# Binder variants against a Priestia helix-turn-helix protein

The target is a helix-turn-helix domain-containing protein from Priestia.

Target sequence: MPRPSNKRSKLGRFLEKHGYNRKQLGDMANLNRSTVTRLYNDSSYMPSGSTISKVMKALRKLDPSLKAEDFFDV

Starting minibinder: HDFSRLSPAERRRIFRQAREMVLTLLGLVRSNPKAPPRFLRRADRIERELRRLPETSSPDLPLALARRAMALNSEANRAAERQ

All structures and binding effects described here are predicted by computation, not measured in a laboratory.

## Binder positions 25, 28 and 74

Trial 1 makes L28K in helix 1 of the starting design, which has no reliable pose from which to read the leucine's contacts. The mutation is expected to weaken the complex with the target. The variant cannot be placed reliably either, so contacts do not explain the loss.

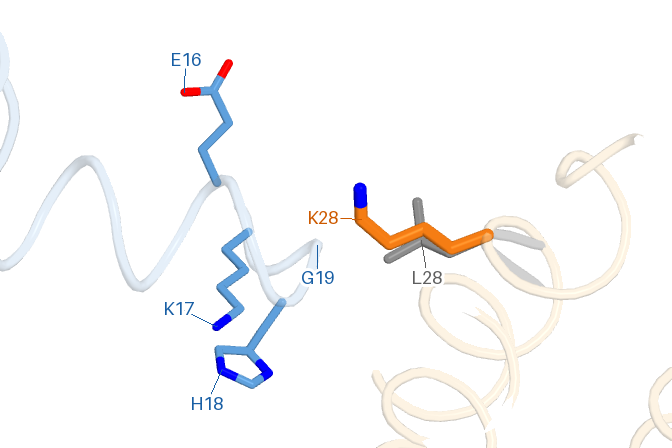
L28K near target E16, K17, H18 and G19, with the old binder laid onto the new pose, the old side chain gray, the new one orange and target residues blue. In every panel, a dashed line is a polar contact in that particular model; some don't hold up in repeat predictions, and the text doesn't count them.

Trial 2 replaces the same leucine through L28H. This variant's affinity is estimated to be lower than that of the running best, still the starting design. Its pose remains uncertain, but losses with both lysine and histidine suggest that the position prefers a nonpolar side chain.

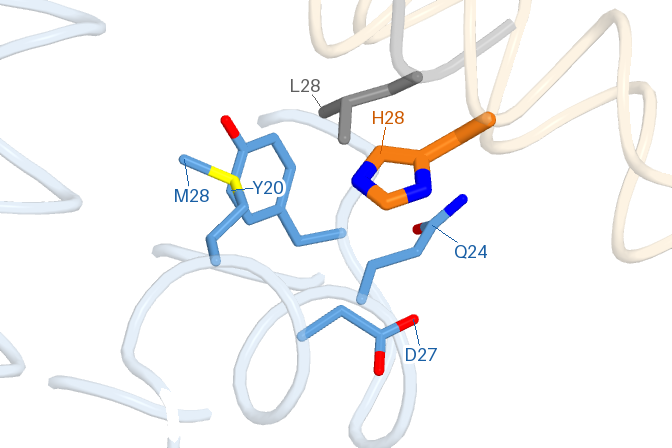
L28H with target Y20, Q24, D27 and M28.

Trial 3 combines L25I in helix 1 with S74Y in helix 3, where the original contacts are also unknown. With both introduced, predicted affinity rises, and the pair is carried forward. A defined pose emerges, in which binder I25 grazes target Y20 and L62 while binder Y74 rests against target G19. Either mutation, or both, could be responsible.

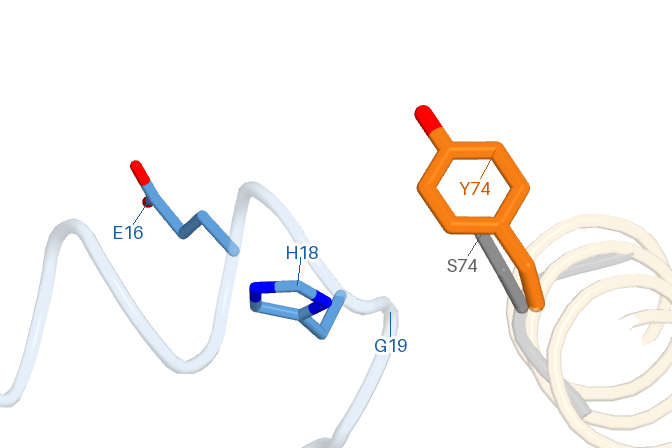
S74Y with target E16, H18 and G19.

## Helix 1 around target L62, and binder position 73

Trial 4 makes T24I, replacing a threonine in light contact with target M28, K61 and L62. The computed verdict is reduced binding. Binder I24 packs against target K61, but that contact apparently does not make up for exchanging a small polar side chain for a larger hydrophobic one.

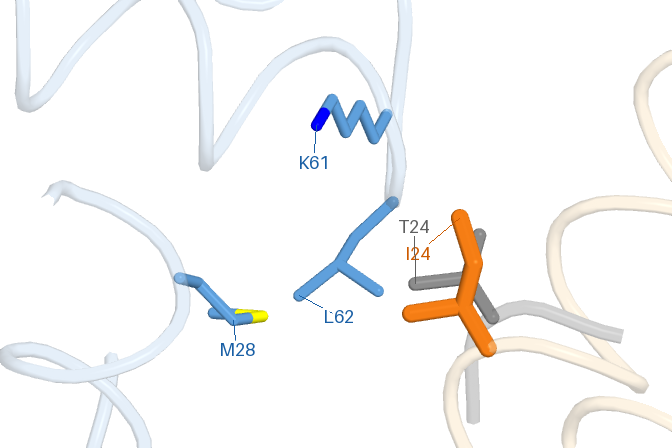
T24I with target M28, K61 and L62.

Trial 5 makes T24V at the same lightly engaged threonine. Relative to the running best, it weakens the modelled association. Binder V24 lies against target K61, and binder I25 gains packing with target L62. Valine is nearly threonine's shape, with a methyl in place of the hydroxyl, so lost polarity is a likelier cause than size for both substitutions.

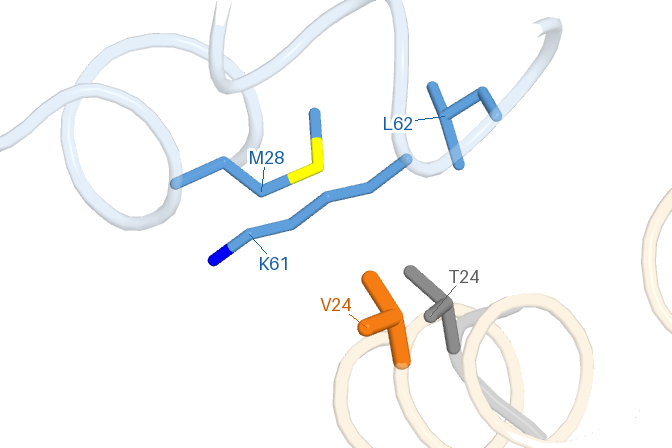
T24V with target M28, K61 and L62.

Trial 6 makes N73E in helix 3, where the asparagine hydrogen-bonds to target Q24 and the backbone of target G19. Carrying it, the binder is predicted to be weaker than the running best. The pose changes, and binder E73 bonds to target S53 instead. A carboxylate cannot donate hydrogen bonds as an amide does, which may undo the earlier arrangement.

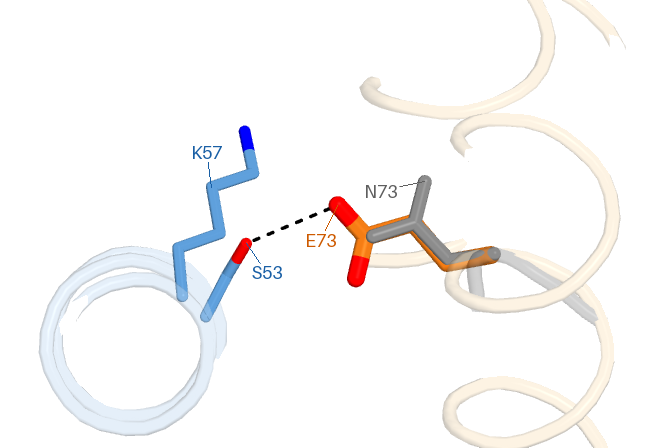
N73E with target S53 and K57, the old binder laid onto the new pose.

Trial 7 pairs M21S with T24F. Binder M21 packs against target L62, while binder T24 skims target M28, K61 and L62. The pair is expected to weaken the complex, and no dependable pose remains. Serine may give up hydrophobic packing and phenylalanine may fit poorly, but this trial does not separate the two effects.

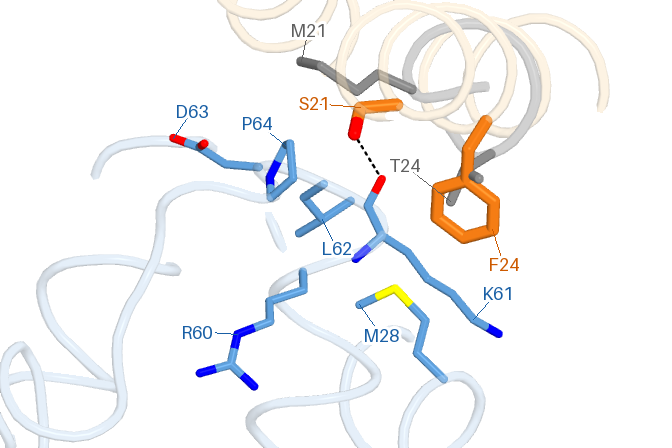
T24F and M21S with target M28, K61, L62 and P64.

Trial 8 makes I25V, shortening a side chain at the edge of target Y20 and L62. The variant's affinity is estimated to be higher than that of the running best, which it replaces. Binder V25 keeps the same faint contacts, while binder M70 gains packing against target L62. Removing one carbon may let the neighboring side chains settle closer to the target.

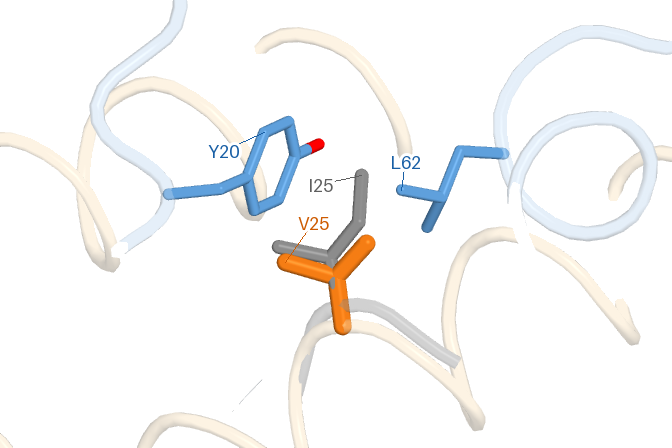
I25V with target Y20 and L62.

Trial 9 tests T24F alone, again replacing the threonine that brushes target M28, K61 and L62. With it introduced, predicted affinity falls sharply. The ring packs against all three, but binder Q17 loses its packing with target P64, as does binder Y74 with target H18. Besides removing the hydroxyl, phenylalanine may act as a wedge, gaining local contact at the expense of the wider interface.

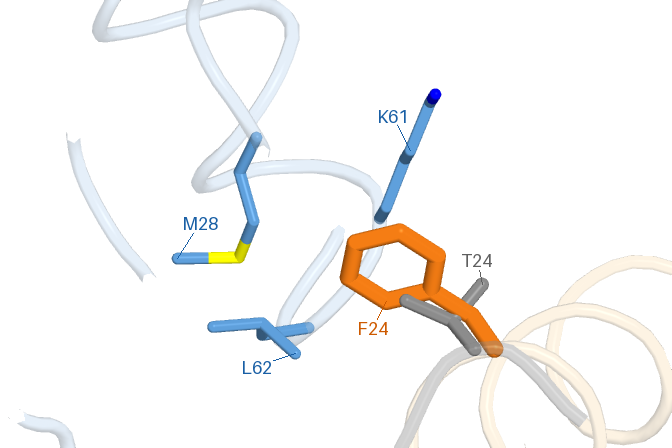
T24F with target M28, K61 and L62.

## The target loops at G19 and P64

Trial 10 makes N77Y in helix 3. The asparagine hydrogen-bonds to the target's G19 backbone, N21 and Q24. The computed verdict is greatly reduced binding, with no credible pose. A compact amide can donate and accept hydrogen bonds at once, and the much longer tyrosine probably cannot serve the same partners.

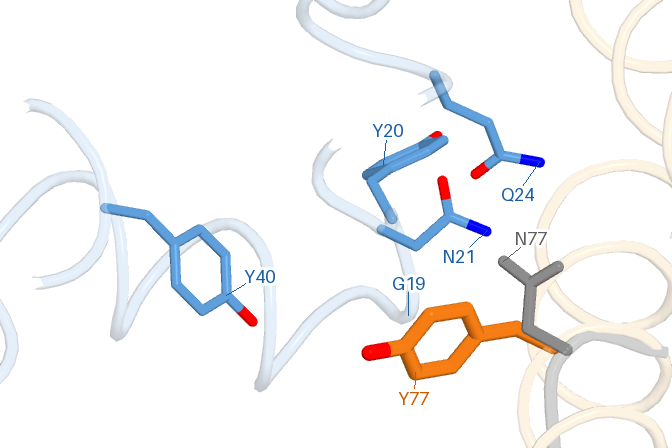
N77Y laid onto the earlier design's pose, with target G19, Y20, N21, Q24 and Y40.

Trial 11 combines V25L and N73H. Binder V25 lightly touches target Y20 and L62, and binder N73 hydrogen-bonds to target Q24. Relative to the running best, the pair greatly weakens the predicted association. The binder's placement becomes uncertain. Added bulk at position 25 or altered hydrogen-bond geometry at position 73 could contribute, though neither is isolated.

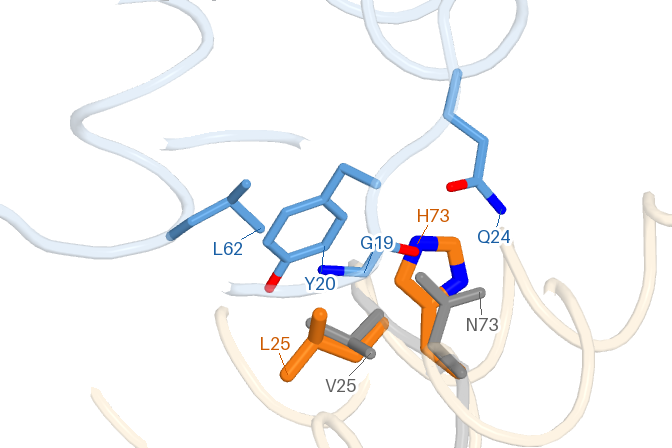
N73H and V25L laid onto the earlier design's pose, with target G19, Y20, Q24 and L62.

Trial 12 makes Y74W, enlarging a ring that lies against target H18 and G19. The resulting binder is expected to be weaker than the running best. Tryptophan keeps both contacts, but binder M70 no longer packs against target L62. The larger ring may hold helix 3 away from the target surface.

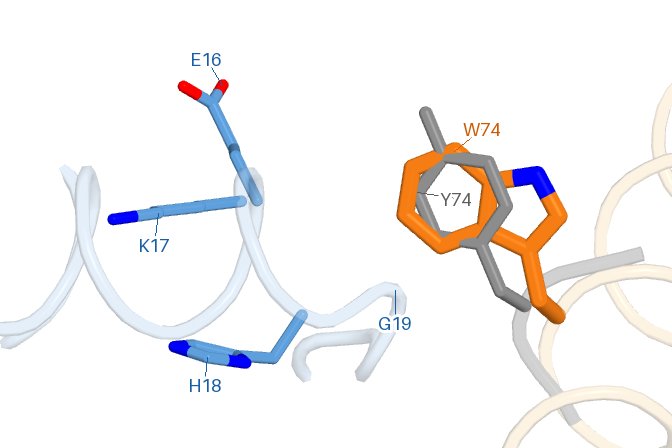
Y74W with target E16, K17, H18 and G19.

Trial 13 makes Q17Y in helix 1, where the glutamine rests on target P64. The mutation is expected to weaken the complex substantially. Tyrosine retains the packing and adds a hydrogen bond to the backbone of target R60, so the contacts do not account for the loss. An extra modelled hydrogen bond is not enough to identify a better design.

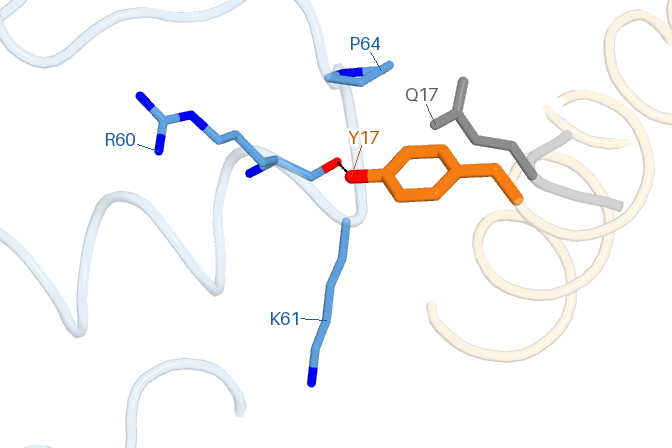
Q17Y with target R60, K61 and P64.

Trial 14 makes Y74A, removing the ring that covers target H18 and G19. The variant's affinity is estimated to exceed that of the running best, and alanine is carried forward. It only just reaches those two residues. Alanine thus outranks tyrosine, which outranks tryptophan, suggesting limited room here. Alanine's strong preference for helices may also help.

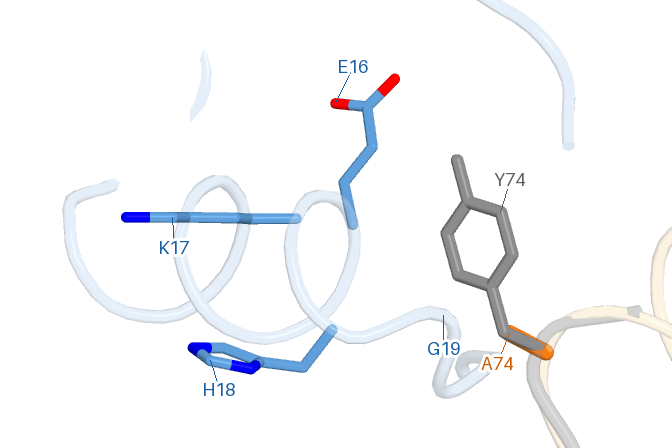
Y74A with target E16, K17, H18 and G19.

## Helix 3 between target L62 and Q24

Trial 15 combines M70R with N77Y. Binder M70 packs against target L62, and binder N77 bonds to target G19, N21 and Q24. With both mutations introduced, computed affinity drops steeply and the pose is unresolved. N77Y alone has a similar effect in trial 10, so the result says little about arginine at position 70.

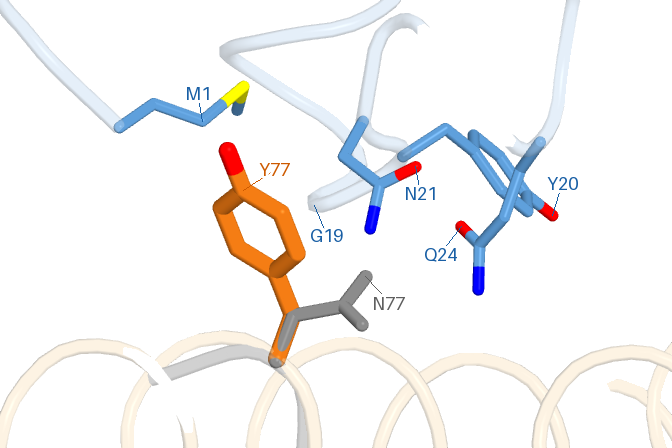
N77Y laid onto the earlier design's pose, with target M1, G19, Y20, N21 and Q24.

Trial 16 makes M70K alone, replacing the methionine that leans on target L62. The predicted verdict is improved binding, and this variant becomes the running best. Binder K70 hydrogen-bonds to the backbone of target L62. Lysine is slender and flexible like methionine, but its terminal amine can donate to a backbone carbonyl, a plausible source of the gain.

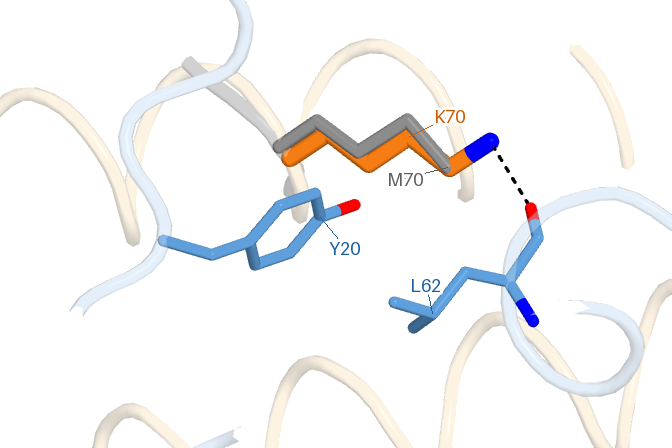
M70K with target Y20 and L62.

Trial 17 pairs N73Y with A74F. Binder N73 bonds to target Q24, and binder A74 grazes target H18 and G19. Relative to the running best, the pair weakens the modelled association. Binder Y73 packs against target Y20 and bonds to the target's Q24 and N21 backbone, while binder F74 covers target H18, G19 and Y20.

Elsewhere, binder L28 trades packing with target Y20 for target L62, and binder S31 gains a hydrogen bond to target Q24. However, binder K70 loses its bond to target L62, and binder N77 loses its bond to target N21. Together the rings seem to displace interactions worth more than those they add.

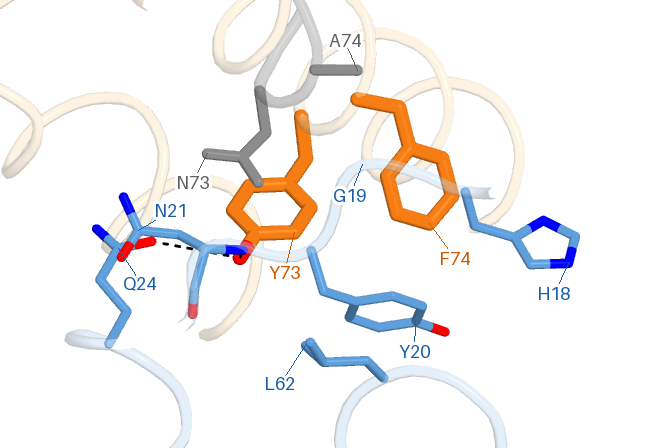
N73Y and A74F with target H18, G19, Y20, N21, Q24 and L62.

Trial 18 makes N77Q, lengthening the side chain that bonds to target G19, N21 and Q24. Carrying it, the binder is predicted to be far weaker than the running best, and it has no reliable pose. Glutamine offers the same amide one methylene farther out, so this site appears to depend on exact reach as well as chemistry.

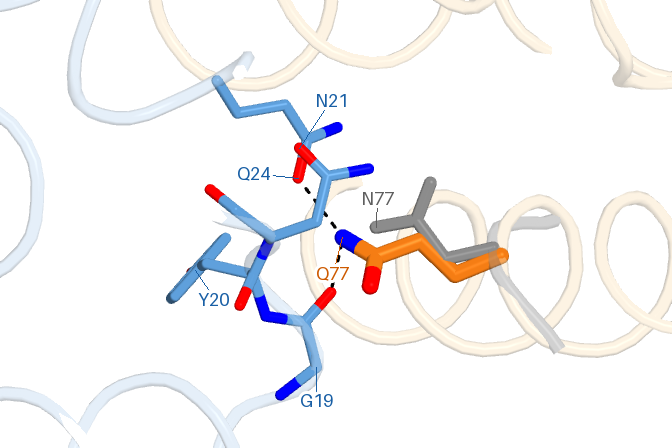
N77Q with target G19, Y20, N21 and Q24.

Trial 19 makes K70W, replacing the lysine bonded to the backbone of target L62. The mutation is expected to weaken the complex severely. The variant cannot be positioned with confidence. Tryptophan removes the amine, and its rigid ring probably does not fit a space that accommodates flexible methionine or lysine.

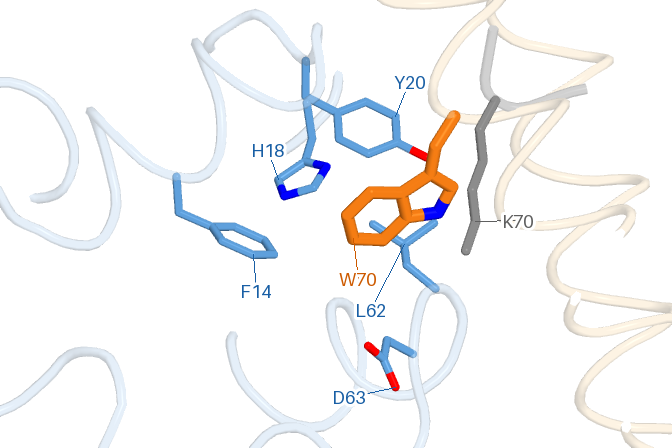
K70W with target F14, H18, Y20, L62 and D63.

## The interface as a whole

The best design overall comes from trial 16 and differs from the start by L25V, M70K and S74A. It is predicted to bind far better than the starting design, with a confidently modelled interface.

Final sequence: HDFSRLSPAERRRIFRQAREMVLTVLGLVRSNPKAPPRFLRRADRIERELRRLPETSSPDLPLALARRAKALNAEANRAAERQ

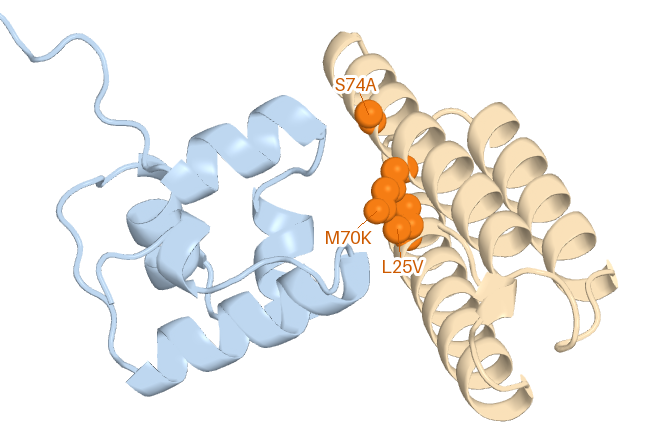
The whole final complex, with the target pale blue, the binder pale orange and side chains that differ from the start as orange spheres.

The predictions favor a binder that packs with helix 1 and hydrogen-bonds with helix 3. On helix 1, Q17 rests on target P64, M21 on target L62 and P64, and L28 on target Y20, Q24 and M28. Nonpolar side chains appear to suit positions 21 and 28, although position 21 is changed only in a pair. Glutamine is strongly preferred to tyrosine at position 17.

On helix 3, the predictions favor lysine at position 70 to reach the backbone of target L62, asparagine at 73 to meet target Q24, and asparagine at 77 to link target G19, N21 and Q24. Even glutamine is a poor substitute at 77.

Around these contacts, the favored binder residues are small: polar threonine at 24, valine at 25 and alanine at 74. The predictions argue against hydrophobic replacements at 24 and against filling this interface with aromatic rings, which can add local packing while costing contacts elsewhere.